The target is a Mut7-C RNAse domain-containing protein from Halobacteria.

Target sequence: MTDTDSSVTIDRFLLDAMLGSLSTYLRMCGYDAAYVRDEQNEQNDSDESDLDTSSNSAHPTDDEILARATDEERTIITRDTELAKRADDAILLTTRDVEDQLGEFAASGYDLDLTLRSRSGRCGACNGRVEAVSSDAVVPEYAPDPDKRDCWQCLRCEQIFWKGSHWEDVAATLEHVRTE

Starting minibinder sequence: PLFDWFLDGGEGSPYFFRFMSFFREFLIRYLRPRHGSDDLEDLSDDEYERLFLIFYFQFDPPD

Computed backbone of the complex, before any changes:
Amino acid sequence: MTDTDSSVTIDRFLLDAMLGSLSTYLRMCGYDAAYVRDEQNEQNDSDESDLDTSSNSAHPTDDEILARATDEERTIITRDTELAKRADDAILLTTRDVEDQLGEFAASGYDLDLTLRSRSGRCGACNGRVEAVSSDAVVPEYAPDPDKRDCWQCLRCEQIFWKGSHWEDVAATLEHVRTE
Amino acid sequence: PLFDWFLDGGEGSPYFFRFMSFFREFLIRYLRPRHGSDDLEDLSDDEYERLFLIFYFQFDPPD
Repeated sequence: MTDTDSSVTIDRFLLDAMLGSLSTYLRMCGYDAAYVRDEQNEQNDSDESDLDTSSNSAHPTDDEILARATDEERTIITRDTELAKRADDAILLTTRDVEDQLGEFAASGYDLDLTLRSRSGRCGACNGRVEAVSSDAVVPEYAPDPDKRDCWQCLRCEQIFWKGSHWEDVAATLEHVRTE
Repeated sequence: PLFDWFLDGGEGSPYFFRFMSFFREFLIRYLRPRHGSDDLEDLSDDEYERLFLIFYFQFDPPD
């Protein structure tokens, strides 16, 4: 056994705009899935950001996406053929529905396993790391009592997560998508 | 699909009201550190859809 597993056990992705739902699923499968519209993508350089062209001014350019993917050693996931062609490593998606996109992702050789990997390593909301919550911790009212349910807290955004009854239904759906 | 229980009950469903009550708190706690706001209108459609999915994974509908 080596410690390299802890440093290289998570594949890393950078998801293009319009793939927010896919990023959430991949994070819940334990992948390090950065999304270009996330707060961590914007860097807060205090540049005068233009909001006069709202749909484009909040999004990185293709050049910025490519540079980030190289710097962070991430595989780009995109529906944009030109971006995928320019990337060193990319998954090109051809569908718009997230379940079909999950199928394309799995067909590229990646696992979609929510039930067998109870690692809870990634926050679905912000891609931060999560840690188990103490059974005596005080949690927001929306969350169950940690003494009665296993809970996890994101170290970045502090949101509380747990596995509800729908978790099993979603895991079954993802397993079905993977086998097609 | 993933939300059939939600749609089957429609508006007025006890599942809908319970879900939305706790989901609202979840949303506000997401907004505060990111937007400095308690105003749910400050969420983009993209953020709302993703947070709904996350909270759906966690929600236990009543029997």

All structures and binding effects here are computed, not measured, and may be mistaken.

## Round 1: positions 22 and 29

Does Phe22→Ala + Arg29→Phe leave binding unchanged?

Prediction: yes, essentially unchanged. The parent, meaning the best design so far, remains the starting binder.

On the binder's second helix, Phe22 rests against target Glu141 and Tyr142, whereas alanine only grazes Tyr142. Phe29 keeps arginine's contacts with target Pro140 and Tyr142 and adds Glu158 and Gln159, but binder Glu25 loses its backbone hydrogen bonds to the target. Gains and losses may cancel.

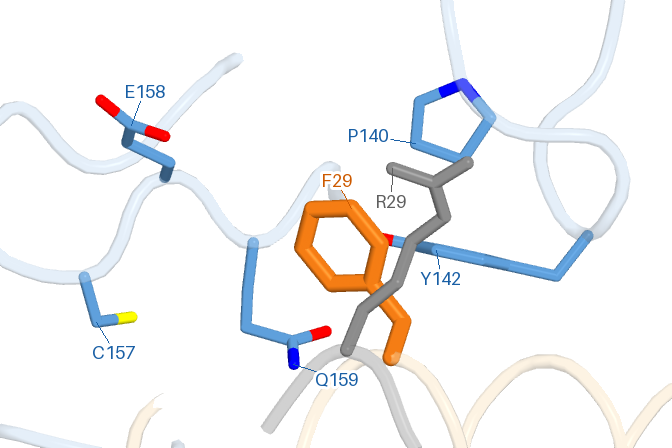
Arg29→Phe beside target Pro140, Tyr142, Glu158 and Gln159, with the old side chain gray, the new one orange and target residues blue. Each close-up shows one of several predicted models, with close polar atoms joined by dashes; only those that persist from model to model count as bonds in the text.

## Round 2: positions 50 and 59

Is the Arg50→Phe + Phe59→Gln variant a poorer binder than the parent?

Prediction: yes, a poorer binder.

Arg50, on the third helix, lies against target Gly20 and Tyr35 and forms a salt bridge with Asp38, which phenylalanine cannot do. Phe59, in the binder's tail, only brushes target Ser165 and His166. The variant has no reliable placement, so blaming the salt bridge is an inference.

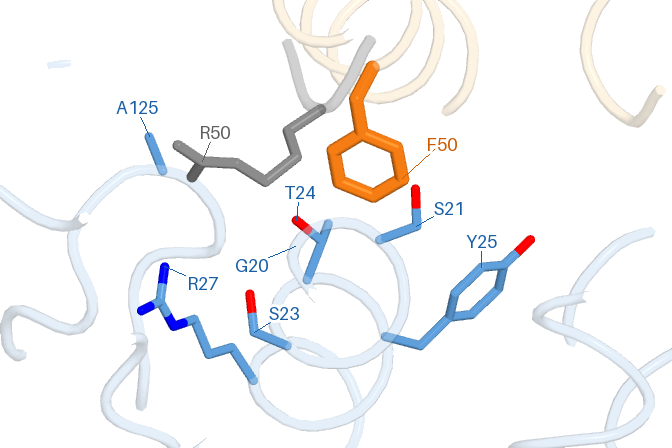
Arg50→Phe, overlaid on the parent's pose, near target Gly20, Thr24 and Arg27.

## Round 3: positions 54 and 57

Gain, loss or no change from Ile54→Trp + Phe57→Arg?

Prediction: loss.

Both sit on the third helix. Ile54 fits among target Thr24, Gly124, Ala125 and Phe161, while Phe57 meets Tyr25, Met28 and Val170. Tryptophan may crowd the first site, and arginine may bury a charge in the second. The modelled complex is too uncertain to tell which matters.

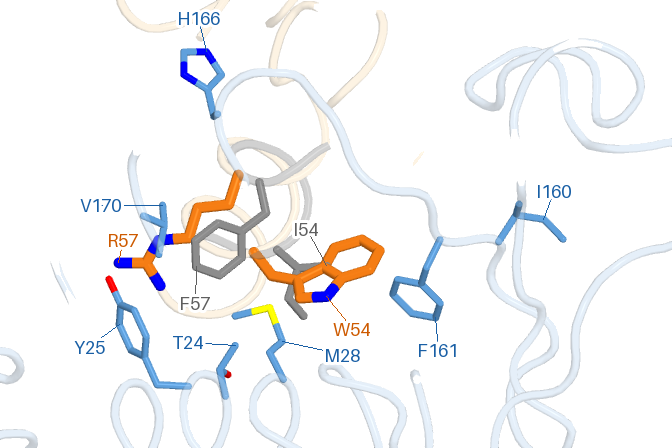
Ile54→Trp + Phe57→Arg, overlaid on the parent's pose, near target Thr24, Tyr25, Met28, Phe161 and Val170.

## Round 4: position 50

Is Arg50→Glu likely to be harmful to binding?

Prediction: yes, likely harmful.

Target Arg27 is nearby and might seem to invite an acid, yet no dependable binding arrangement emerges. This lone mutation suggests that pairing with target Asp38, which glutamate would repel, matters more.

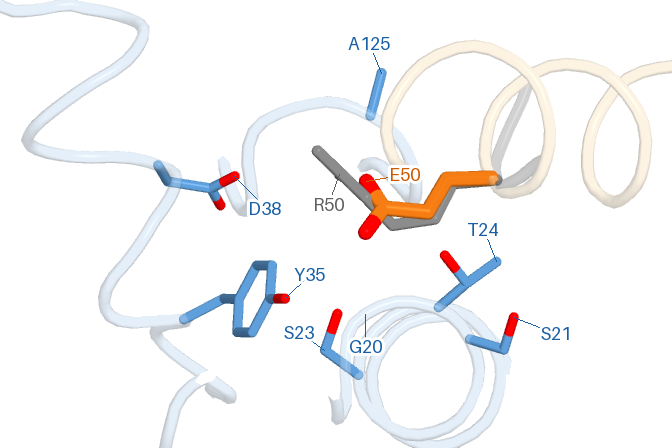
Arg50→Glu near target Gly20, Tyr35 and Asp38.

## Round 5: positions 29 and 50

Does Arg29→Lys + Arg50→Glu leave binding unchanged?

Prediction: no, binding goes down.

Lysine preserves the positive charge beside target Pro140 and Tyr142, but the binder again lacks a convincing position. Arg50→Glu is unfavorable alone, so this says little about lysine.

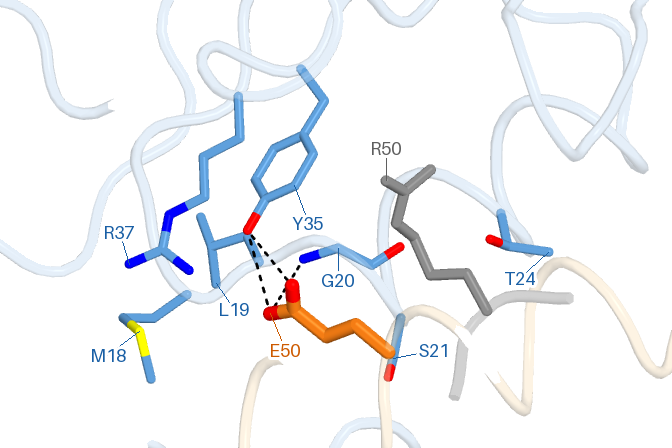
Arg50→Glu near target Gly20, Thr24 and Tyr35.

## Round 6: positions 29 and 50

Is the Arg29→Tyr + Arg50→Trp variant a poorer binder than the parent?

Prediction: yes, poorer.

Its contacts cannot be read with confidence. Position 29 accepts a ring in round 1, so suspicion falls on Trp50, which offers bulk but no charge to target Asp38. The parent is still the starting design.

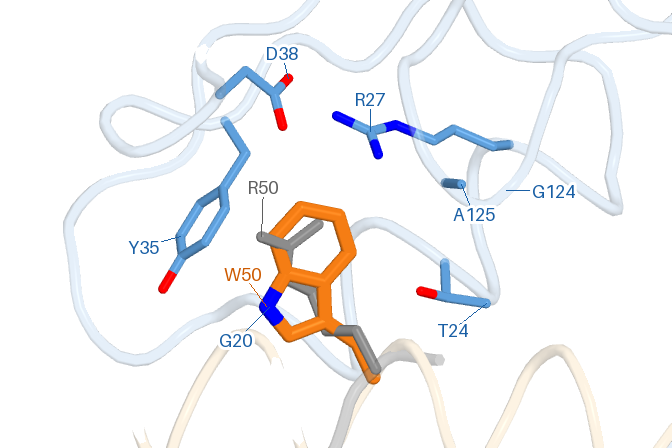
Arg50→Trp near target Arg27, Tyr35 and Asp38.

## Round 7: position 57

Gain, loss or no change from Phe57→Met?

Prediction: gain. This variant becomes the parent.

Methionine gives up target Tyr25, keeps Met28 and Val170, and reaches Leu114 and Trp167. Its backbone also hydrogen-bonds to those of target Gly164 and Trp167. A flexible hydrophobic chain probably settles into this pocket more easily than a rigid ring.

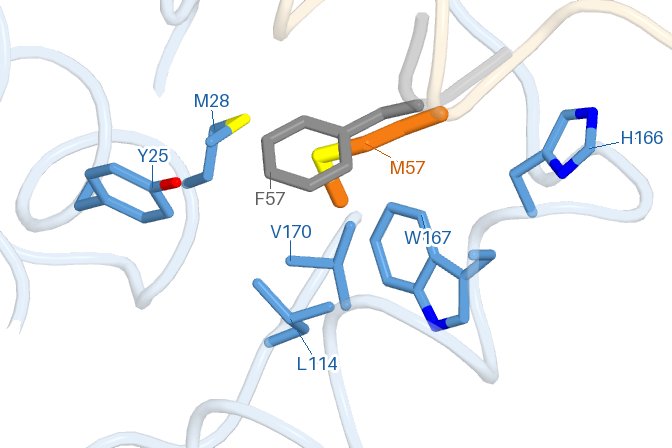
Phe57→Met among target Met28, Leu114, Trp167 and Val170.

## Round 8: positions 2 and 26

Is Leu2→His + Phe26→Leu likely to be harmful to binding?

Prediction: yes, likely harmful, so the parent stays.

Leu2, on the first helix, touches target Tyr25 and Thr173; histidine makes no lasting contact. Phe26, on the second, packs against target Tyr142, Gln159 and Phe161, with a backbone hydrogen bond to Gln159. Leucine merely skims Gln159. Losing the aromatic packing is a plausible cause, though either mutation could contribute.

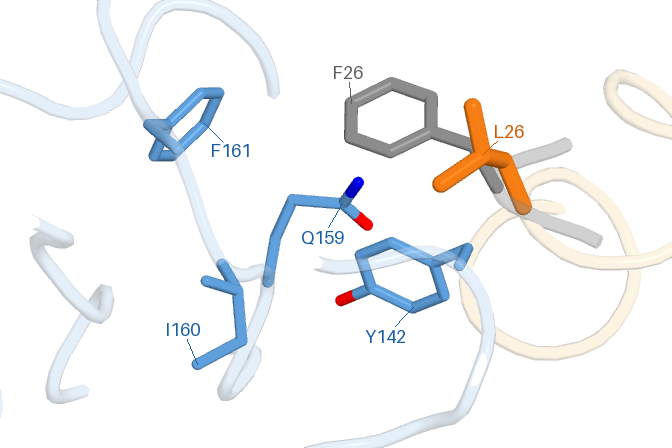
Phe26→Leu beside target Tyr142, Gln159 and Phe161.

## Round 9: position 61

Does Pro61→Glu leave binding unchanged?

Prediction: no, binding goes up, and Glu61 is carried forward.

In the parent's tail, Pro61 hardly reaches target Ser165. Glu61 hydrogen-bonds to it through the backbone and lies against His166. Removing proline frees a backbone NH and relaxes the chain, which may matter more than the added charge.

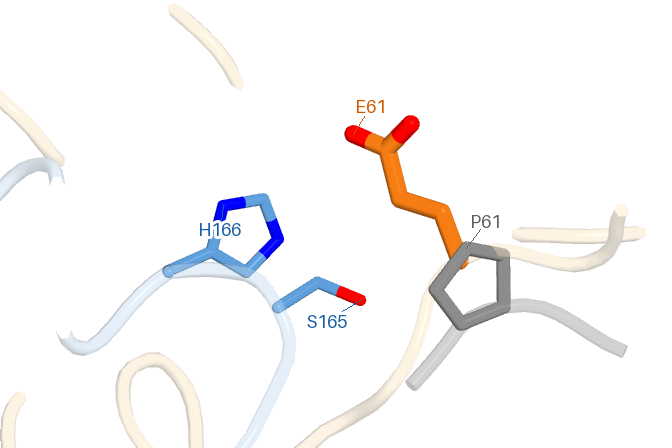
Pro61→Glu beside target Ser165 and His166.

## Round 10: positions 2 and 22

Is the Leu2→Met + Phe22→Met variant a poorer binder than the parent?

Prediction: no, it is a better binder. Both mutations are kept.

Leu2's faint contacts with target Tyr25 and Val170 disappear, and Met22 retains Tyr142 but lets go of Glu141. Binder Phe59 gains a backbone hydrogen bond with target Ser165, while binder Trp5 leaves His166. These contacts do not clearly explain the improvement.

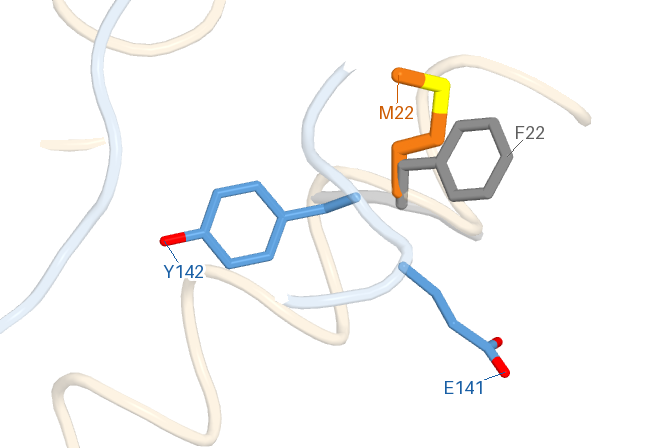
Phe22→Met beside target Glu141 and Tyr142.

## Round 11: position 57

Gain, loss or no change from Met57→Leu?

Prediction: no real change, so Met57 stays.

Leucine misses target Leu114 but keeps Met28, Trp167, Val170 and the backbone bond to Gly164. The pocket seems to suit either aliphatic chain, with no special need for sulfur.

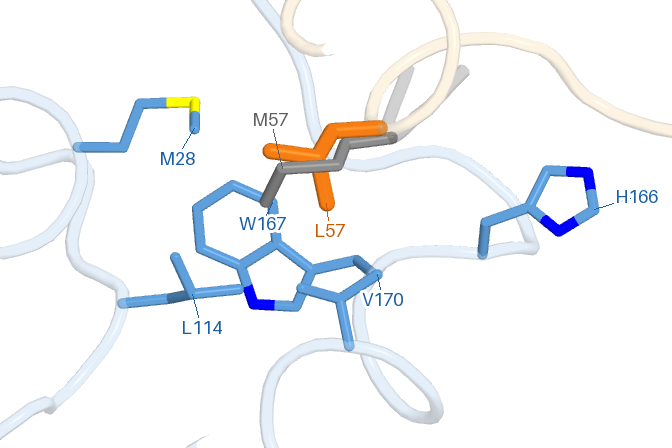
Met57→Leu among target Met28, Leu114, Trp167 and Val170.

## Round 12: positions 26 and 58

Is Phe26→Met + Gln58→Met likely to be harmful to binding?

Prediction: yes, likely harmful. Neither mutation is retained here.

Met58, ending the third helix, preserves glutamine's packing against target Phe161 and Trp162 and its backbone bond to Trp162. Met26 loses all of phenylalanine's steady contacts, and binder Met22 and Phe55 slip off target Tyr142. Position 26 is the likelier cause.

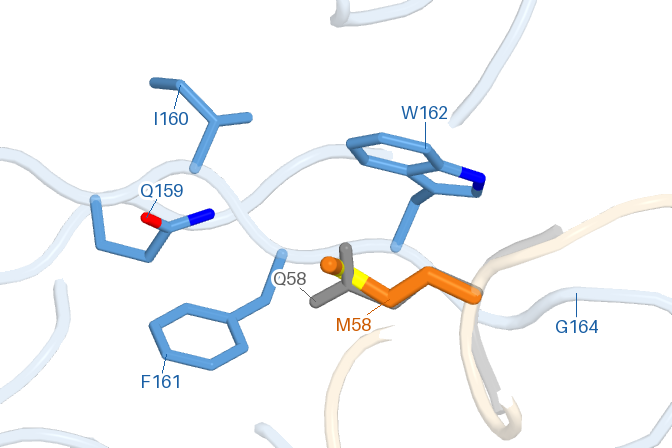
Gln58→Met beside target Phe161 and Trp162.

## Round 13: position 29

Does Arg29→Glu leave binding unchanged?

Prediction: no, binding goes down, and Arg29 remains.

Glutamate still touches target Tyr142 but loses Pro140, and binder Phe26 loses its packing with target Phe161 and its bond to Gln159. Since neutral phenylalanine is tolerated in round 1, the trouble may be less packing surface, or added negative charge near target Glu141.

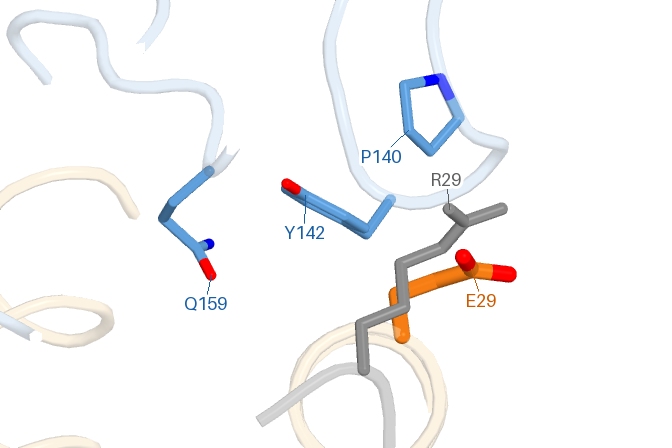
Arg29→Glu beside target Pro140, Tyr142 and Gln159.

## Round 14: positions 35 and 58

Is the His35→Arg + Gln58→Met variant a poorer binder than the parent?

Prediction: no, it is a better binder, and it becomes the parent.

Position 35, on the second helix, makes no steady target contact with either residue. Met58 again matches glutamine's contacts, and binder Trp5 returns to target His166. Methionine may suit the aromatic faces of target Phe161 and Trp162, but Arg35 could help indirectly, so neither earns sole credit.

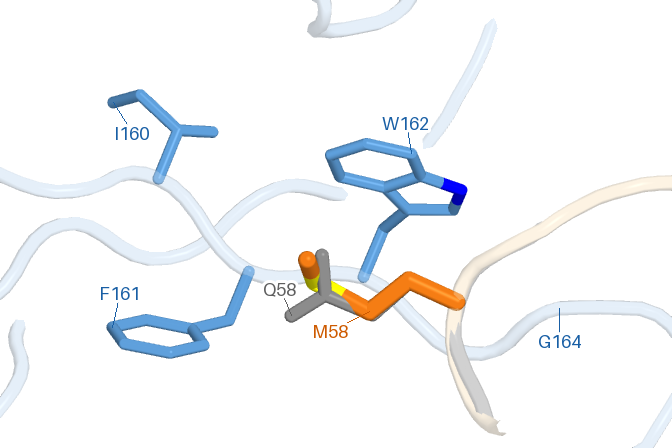
Gln58→Met near target Ile160, Phe161, Trp162 and Gly164.

## Round 15: positions 25 and 26

Gain, loss or no change from Glu25→Gln + Phe26→Met?

Prediction: a large loss. The parent stands.

Despite sharing target Glu141's charge, binder Glu25 hydrogen-bonds to the backbone of Glu141 and Tyr142. Glutamine holds no stable contact, and Met26 only grazes target Gln159. Binder Met22, Arg29 and Phe55 also lose packing on target Pro140 or Tyr142. The drop exceeds round 12's, hinting that the carboxylate helps secure this loop.

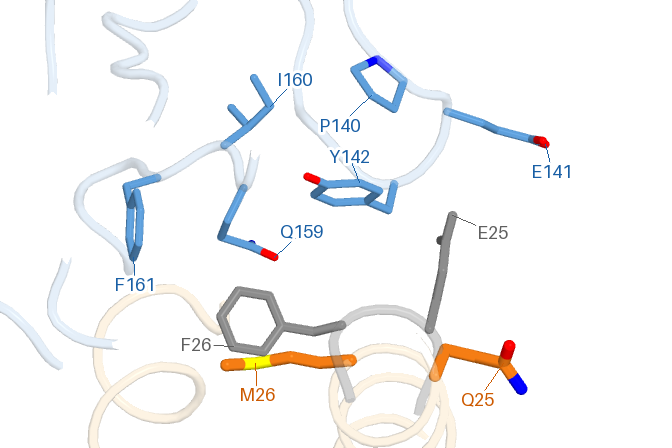
Glu25→Gln + Phe26→Met near target Glu141, Tyr142, Gln159 and Phe161.

## What the predictions favor

The best design is round 14's, carrying Leu2→Met + Phe22→Met + His35→Arg + Phe57→Met + Gln58→Met + Pro61→Glu. It is predicted to bind far better than the start, with a confidently modelled interface.

Final sequence: PMFDWFLDGGEGSPYFFRFMSMFREFLIRYLRPRRGSDDLEDLSDDEYERLFLIFYMMFDEPD

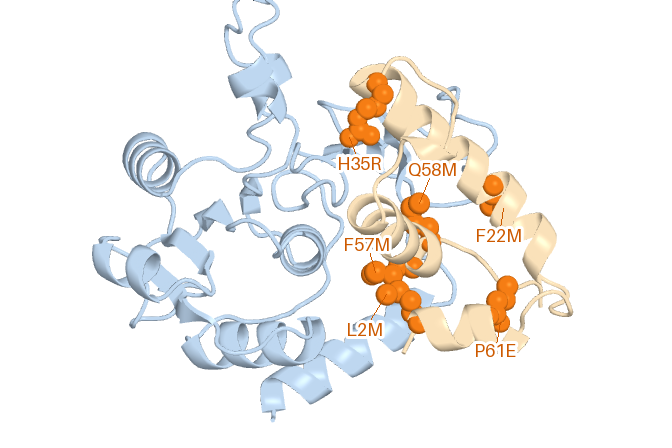
The final complex, with the target pale blue, the binder pale orange and side chains that differ from the start as orange spheres.

On the binder's third helix, the predictions favor Arg50 paired with target Asp38, and methionine or leucine at 57 in the pocket of target Met28, Trp167 and Val170. Ile54 and Met58 supply hydrophobic packing against target Phe161, though neither is tested alone.

On the second helix, they favor aromatic Phe26 against target Tyr142 and Phe161, Glu25 bonded to the target loop's backbone, and a large side chain at 29 over target Pro140. In the tail, they favor glutamate over proline at 61, beside target Ser165 and His166.

Avoid acids at binder positions 29 and 50. On the weaker evidence of paired mutations, also avoid aromatics at 50, replacing Phe26 or Glu25, and combining bulk at 54 with charge at 57.